The target is a phage minor structural protein, or possibly one domain of it. The site is a helical surface that mixes small and hydrophobic side chains with charged ones, and the starting design is a 63-residue minibinder that lays two helices against it.

Target sequence: MNEMLIDLVENLVFPMLIPVLTGVCGWLLNGHRKEEERDRAVEAGLRTLLRAELLEIHARYVSLGSIPLAAMEEVERIYQAYHSLGGNGTGTKIYEEIKVLSTVG

Starting binder: SKTDINIEILKELVKELDRLAELMMEYFKKGDKENYERVKKEYKKAVKETLKKVIEIILEANQ

Modelled complex:
């Protein structure tokens, strides 16, 4: 009785479970990995676009030595999003150069 | 797939934007206005392409 049940598990149920579970796991891992790769690429794209906005503001105001208060508030919002998306390096340097400008208005 | 191709293009655009942003900051520090403006034109072009790819990938994900 116990040997018949063990034999069924080992020879029929267990061998069929492994291919099925392997296939489902493979399908889920492949789908999950592609979604994660896409999300990382979009995140990097958005981070870079935020840096582009900071660089545009830098180009507009840094040579003037001053920046409107509303634009500085926008810079702060843009940088916080940039940093939240893992931004560092050149984007932080751009932000720091804008932050030392005199605020007008 | 089409989405996989767009993801690879977006990755390359991000690398290009990183390079161009560093160049612009270097030329700005040097006072090299001619090269700064030259790189800025390429940078703006790459920004537009990057925005387009981000939008395309998001739209494909919602289909």
């Amino acid at each position: 009785m116990n040997e018949m049940l063990i034999d069924l598990v080992e020879n029929l149920v267990f061998p069929m479970l492994i291919p099925v579970l392997t296939g489902v796991c493979g399908w889920l891992l492949n789908g999950h990995r592609k979604e994660e790769e896409r999300d990382r690429a979009v995140e990097a794209g958005l981070r870079t676009l935020l840096r582009a906005e900071l660089l545009e503001i830098h180009a507009r105001y840094v040579s003037l030595g001053s920046i409107p208060l509303a634009a500085m508030e926008e810079v702060e919002r843009i940088y916080q999003a940039y940093h939240s998306l893992g931004g560092n390096g050149t984007g932080t340097k751009i932000y720091e150069e804008i932050k030392v400008l005199s605020t007008v208005g | 797939s089409k989405t996989d191709i767009n993801i690879e293009i977006l990755k390359e655009l991000v690398k290009e934007l990183d390079r161009l942003a560093e160049l612009m900051m270097e030329y700005f520090k040097k006072g090299d206005k001619e090269n700064y403006e030259r790189v800025k034109k390429e940078y703006k072009k790459a920004v537009k392409e990057t925005l387009k790819k981000v939008i395309e990938i998001i739209l494909e994900a919602n289909q």

Every structure and every effect on binding described here is predicted by computation, and none has been measured.

At the start, the binder's first helix runs from target Lys34 to Val62, forming salt bridges with Lys34, Glu37 and Arg51. Its second helix runs back alongside, covering target Ala52, Leu49, Gly45 and Val42.

The first variant combines L10G and M25S, and the calculation disfavors it relative to the start. Both positions are in the first helix, where binder Leu10 rests on target Ala41 and binder Met25 on target His58 and Ile94. The variant cannot be placed reliably, so its contacts are unknown. Both swaps remove hydrophobic surface, and glycine tends to weaken a helix, but their effects cannot be separated here.

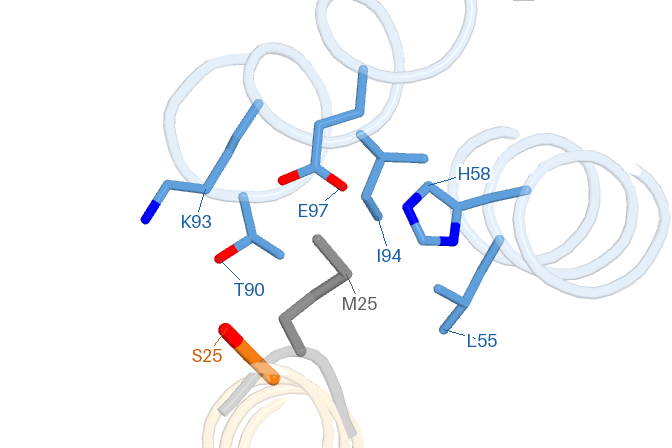
M25S overlaid on the earlier pose near target His58 and Ile94, with the old side chain gray, the new one orange and target residues blue. Here and below, any dashes link polar atoms that lie close in one sampled model; the text follows the consensus of the predictions, so the two can differ.

I7H with T50S is also disfavored. Binder Ile7 lies against target Glu37 and Arg38, while Thr50, on the binder's second helix, meets target Leu49. No dependable pose emerges. Histidine may fit the aliphatic stems of those charged residues less well, and serine lacks threonine's methyl group, so either swap could be responsible.

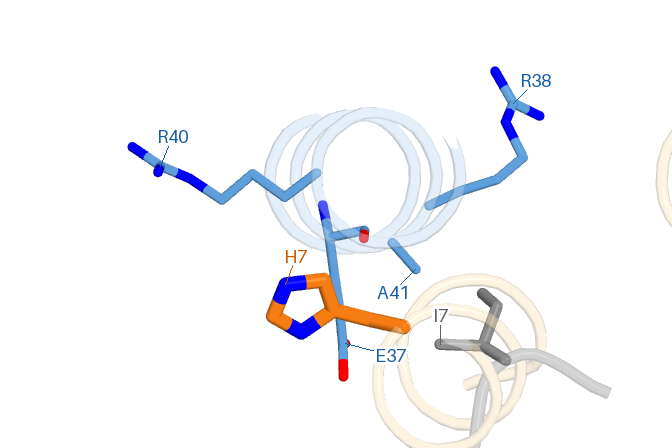
I7H overlaid on the earlier pose, beside target Glu37 and Arg38.

Next comes E22N, which the calculation disfavors. Glu22, in the binder's first helix, only grazes target Thr90, yet with asparagine there the binder has no clear placement. The swap removes a negative charge, but the contacts do not explain the result.

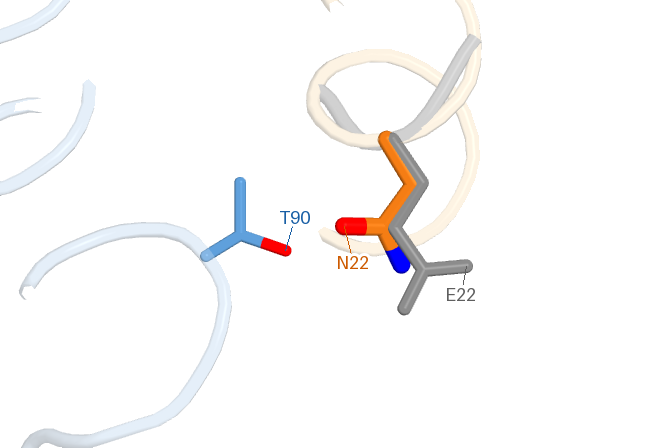
E22N overlaid on the earlier pose, with target Thr90.

With Y43D, the calculation is essentially indifferent. Tyr43, in the binder's second helix, covers target Ala52 and Leu55, whereas aspartate forms a salt bridge with target Arg51 in a shifted pose. Among other changes, binder Asp18 gains a hydrogen bond to target Thr90, while binder Ile7 and Leu10 lose their packing on target Arg38 and Ala41. Gains and losses may cancel, and the start remains the running best.

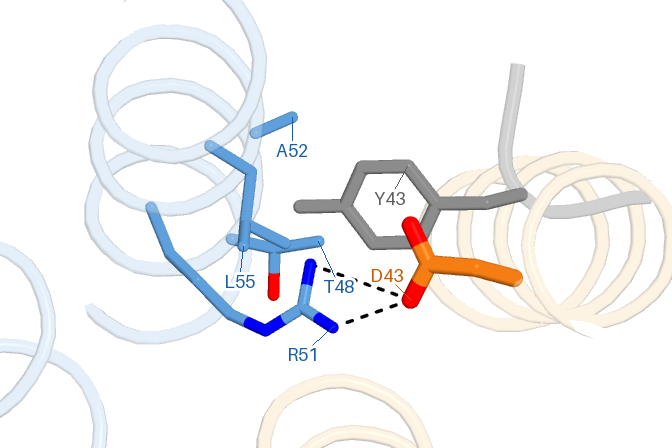
Y43D with target Arg51, Ala52 and Leu55.

M25V is disfavored by the calculation. It replaces the methionine lying against target His58 and Ile94, and leaves the pose uncertain. Valine is still hydrophobic but is shorter and branches next to the backbone, which suggests that this position needs reach or flexibility as well.

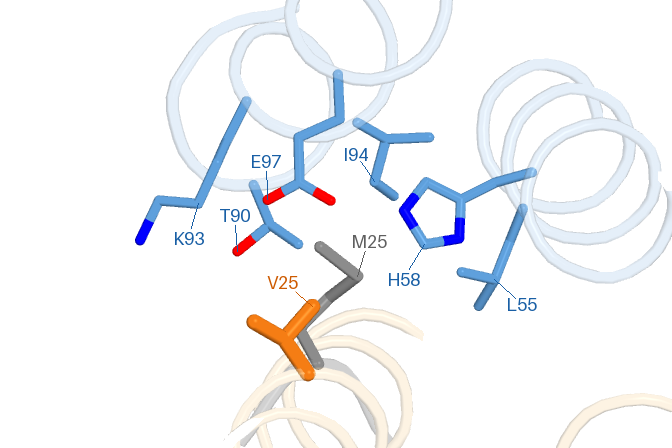
M25V overlaid on the earlier pose, near target His58 and Ile94.

The Y43R variant comes out disfavored. The ring over target Ala52 and Leu55 is gone, and no trustworthy arrangement results. Since aspartate is tolerated here, losing the ring is probably not the whole problem. A positive charge near target Arg51 is a plausible cause.

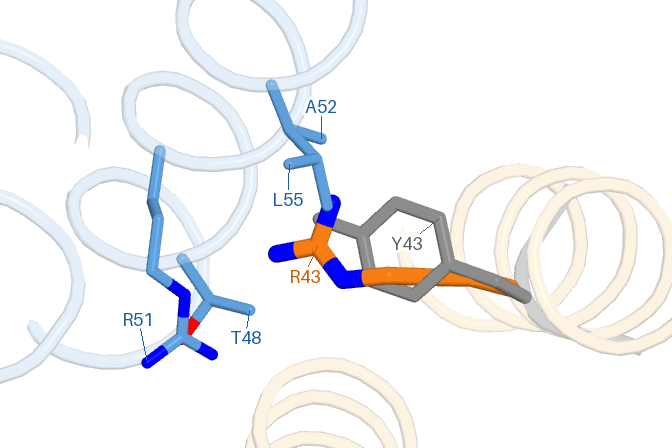
Y43R overlaid on the earlier pose, near target Arg51, Ala52 and Leu55.

For L10F, the calculation again favors the start. Binder Leu10 sits on the small target Ala41, and the phenylalanine variant finds no convincing placement. Helices can approach closely over an alanine, so there may be too little room for a rigid ring.

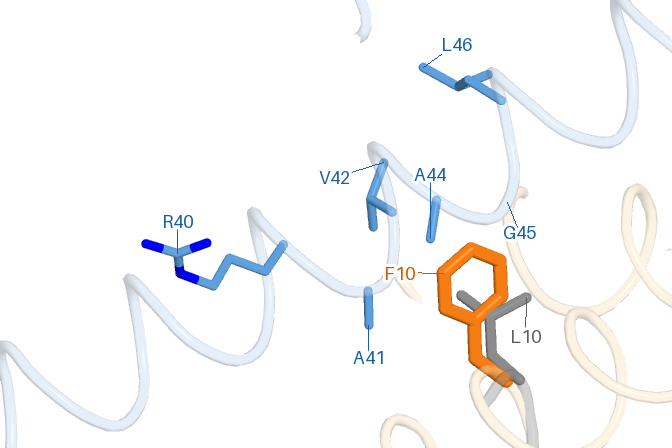
L10F overlaid on the earlier pose, with target Ala41, Ala44 and Gly45.

Pairing M25I with I57Q gives a disfavored variant. Besides changing the methionine on target His58 and Ile94, it puts a polar amide where binder Ile57, in the second helix, meets target Arg38 and Val42. The new contacts cannot be read with confidence. Isoleucine branches as valine does and may share its difficulty, though the glutamine could matter just as much.

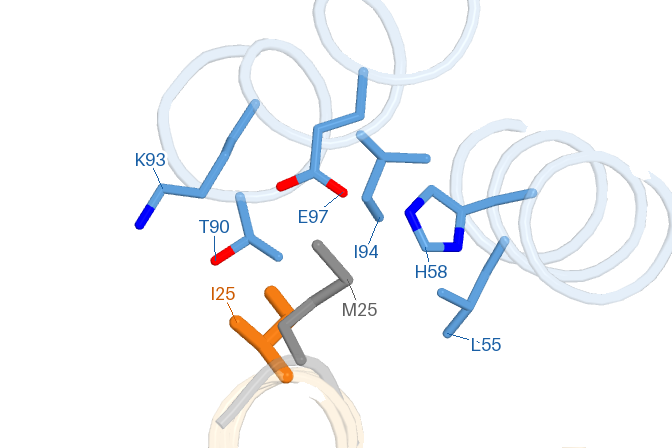
M25I overlaid on the earlier pose, near target His58 and Ile94.

N6K together with K29E is strongly favored and becomes the running best. Binder position 6 has no lasting target contact before or after. Lys29, late in the binder's first helix, sits close to target Lys93, and glutamate turns that like-charge pairing into a salt bridge, although it is itself near target Glu97. Elsewhere, binder Lys44 gains a salt bridge with target Glu56, binder Val54 reaches target Leu46, and binder Ile7 leaves target Glu37. The charge reversal is the more obvious explanation, but neither swap is tested alone, so the credit belongs to the pair.

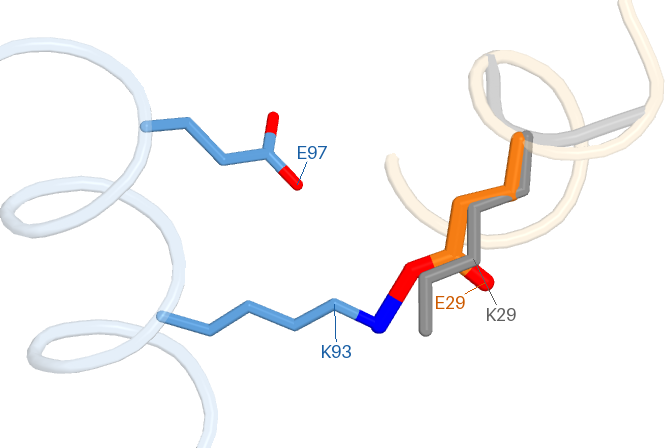
K29E with target Lys93 and Glu97, the old binder overlaid on the new pose.

Adding L17S is favored by the calculation, and this swap is carried forward too. Leu17, midway along the binder's first helix, leans on target Thr48 and has a backbone hydrogen bond to target Arg51. Serine only brushes those two, but its neighbor Asp18 now hydrogen-bonds to Thr48 and packs against Arg51. Binder Ile7 regains target Glu37, and binder Val54 loses target Leu46. A smaller side chain may let the polar groups around the arginine settle more comfortably.

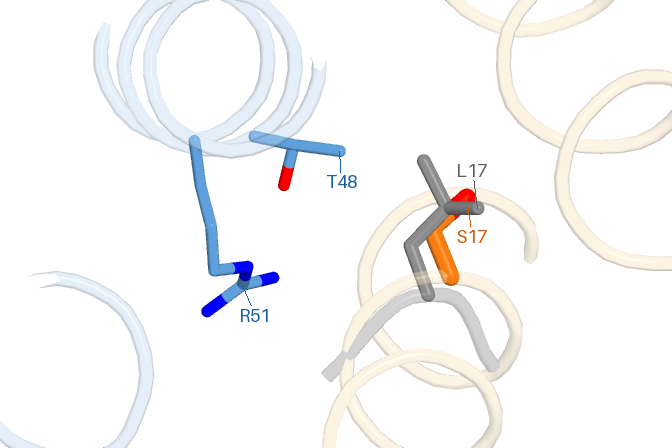
L17S with target Thr48 and Arg51.

E22N, tried on this new background, is neither favored nor disfavored. Binder Asn22 turns a glancing contact with target Thr90 into a hydrogen bond. Meanwhile, target Thr48 gains packing from binder Thr50 and loses its hydrogen bond with binder Asp18, which looks like an even trade. The swap is not kept, but its two different outcomes show how much the surrounding sequence matters.

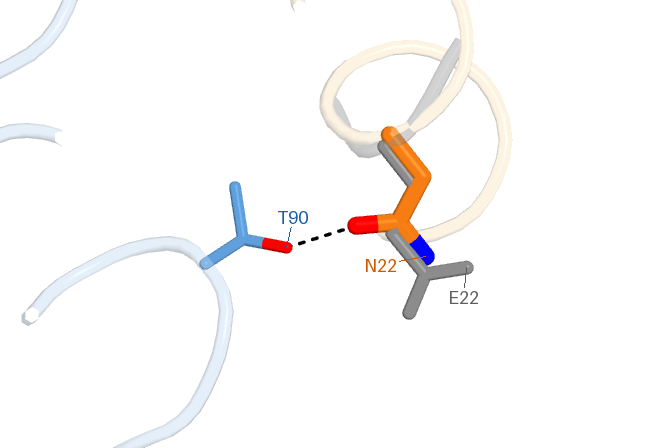
E22N beside target Thr90.

The variant carrying I7P and A21N is strongly disfavored. In the running best, binder Ile7 contacts target Glu37 and Arg38, and binder Ala21 sits against target Arg51. After the swaps there is no reliable pose. Proline could disrupt the first helix and asparagine could crowd the arginine, but their shares of the loss are unknown.

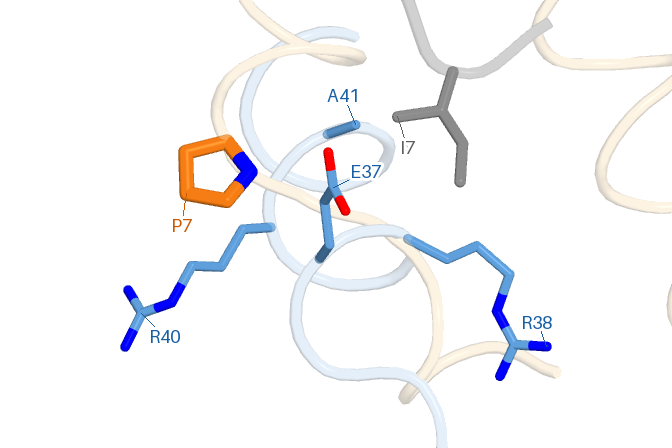
I7P overlaid on the earlier pose, beside target Glu37 and Arg38.

K11R makes no real difference to the calculation and is left behind. Binder Lys11 both packs against target Glu37 and forms a salt bridge with it. Arginine keeps the bridge, although packing on Glu37 is lost here and at binder Ile7. The positive charge seems to matter more than the shape carrying it.

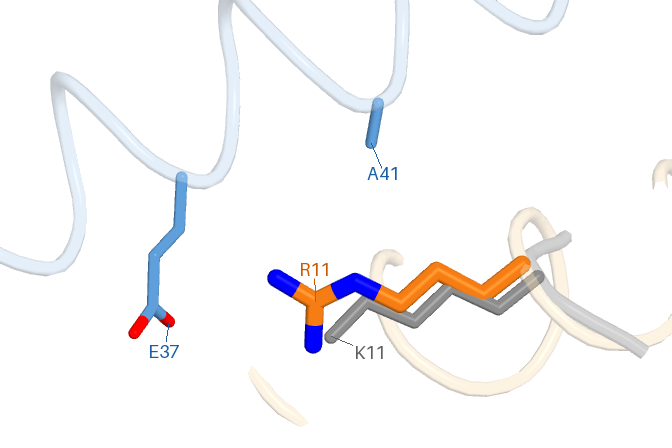
K11R with target Glu37 and Ala41.

Y43D returns, and this time the calculation favors it, so it joins the running best. The tyrosine's packing on target Ala52 and Leu55 gives way to a faint contact with Leu55, without the salt bridge seen earlier. Binder Ser17 gains a hydrogen bond to target Arg51, binder Met25 reaches target Lys93, and binder Thr50 meets target Gly45. Binder Asp18 gives up its hydrogen bond to target Thr48 and its packing on Arg51. The benefit appears indirect: with Leu17 already trimmed, removing the ring may let the binder seat better.

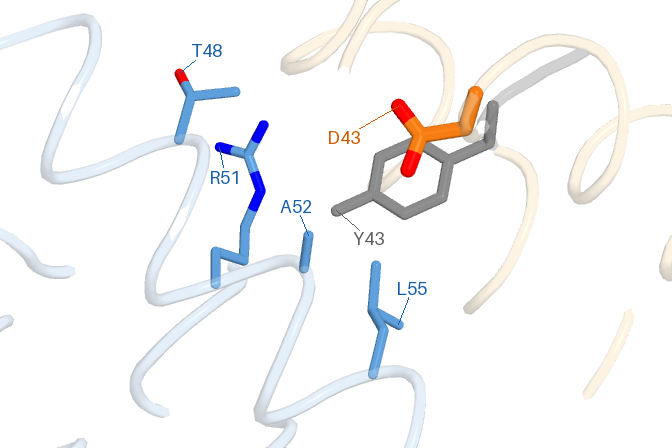
Y43D with target Thr48, Arg51, Ala52 and Leu55.

M24L plus L51F is heavily disfavored. Binder Met24 reaches target Leu55 from the first helix, but leucine there holds no steady contact. On the second helix, Phe51 keeps the old leucine's contact with target Leu49 and adds the target's own Leu17 and Leu21. The pose moves, and binder Ser17 loses its hydrogen bond to target Arg51. Either swap may be responsible, and the extra hydrophobic contacts evidently do not compensate.

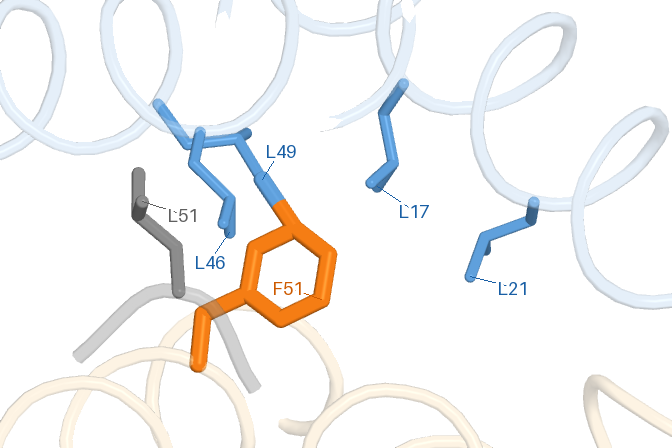
L51F with target Leu17, Leu21 and Leu49, the old binder overlaid on the new pose.

With A21E, the calculation favors the running best over the variant. Like the alanine, binder Glu21 lies against target Arg51, and it adds a salt bridge to it and packing on target Leu55. However, binder Ser17 loses its hydrogen bonding to Arg51, and binder Asp4 loses its salt bridge with target Lys34. The new charge pair may displace a better arrangement.

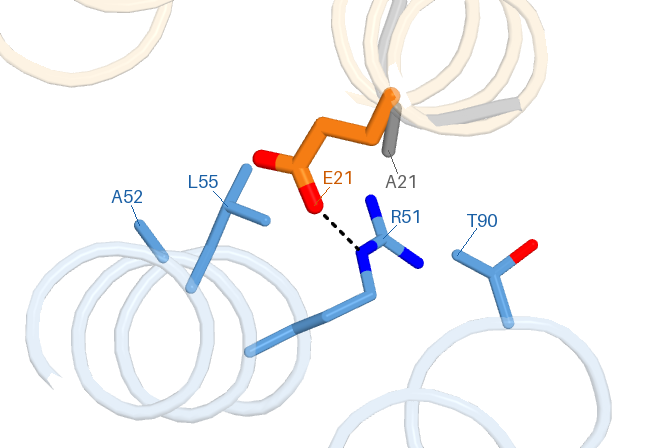
A21E with target Arg51 and Leu55, the old binder overlaid on the new pose.

The best design overall carries N6K, L17S, K29E and Y43D. The calculation strongly favors it over the start, and its interface is predicted with confidence.

Final binder: SKTDIKIEILKELVKESDRLAELMMEYFEKGDKENYERVKKEDKKAVKETLKKVIEIILEANQ

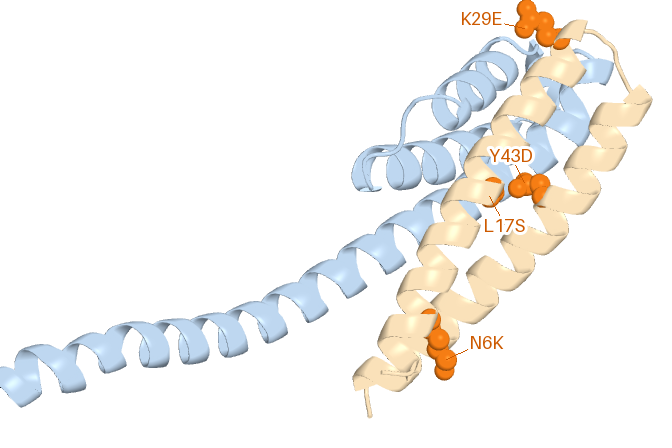
The final complex, with the target pale blue, the binder pale orange and the side chains that differ from the start as orange spheres.

Against this target, the predictions favor a hydrophobic face with closely matched side-chain sizes. On the binder's first helix, Ile7, Leu10 and Val14 cover target Arg38, Ala41 and Ala44, while Met24, Met25 and Phe28 cover target Leu55, His58, Val62 and Ile94. On its second, Val47, Thr50, Leu51, Val54, Ile57 and Ile58 follow the target from Ala52 back to Arg38. The clearest evidence is for leucine at 10 and a long, flexible methionine at 25, since the others are changed only in pairs or not at all.

Around that face, the predictions favor complementary charges: a positive residue at binder position 11 for target Glu37, and Glu29, introduced along with Lys6, for target Lys93. Binder Asp4, Asp18 and Lys44 supply the other modelled salt bridges. Near target Arg51, the preference is for compact binder residues, namely Ser17, Ala21 and, once the earlier swaps are in place, Asp43. The things to avoid are a ring at 10, short or branched replacements at 25, arginine at 43, glutamate at 21 and, probably, helix breakers in the first helix.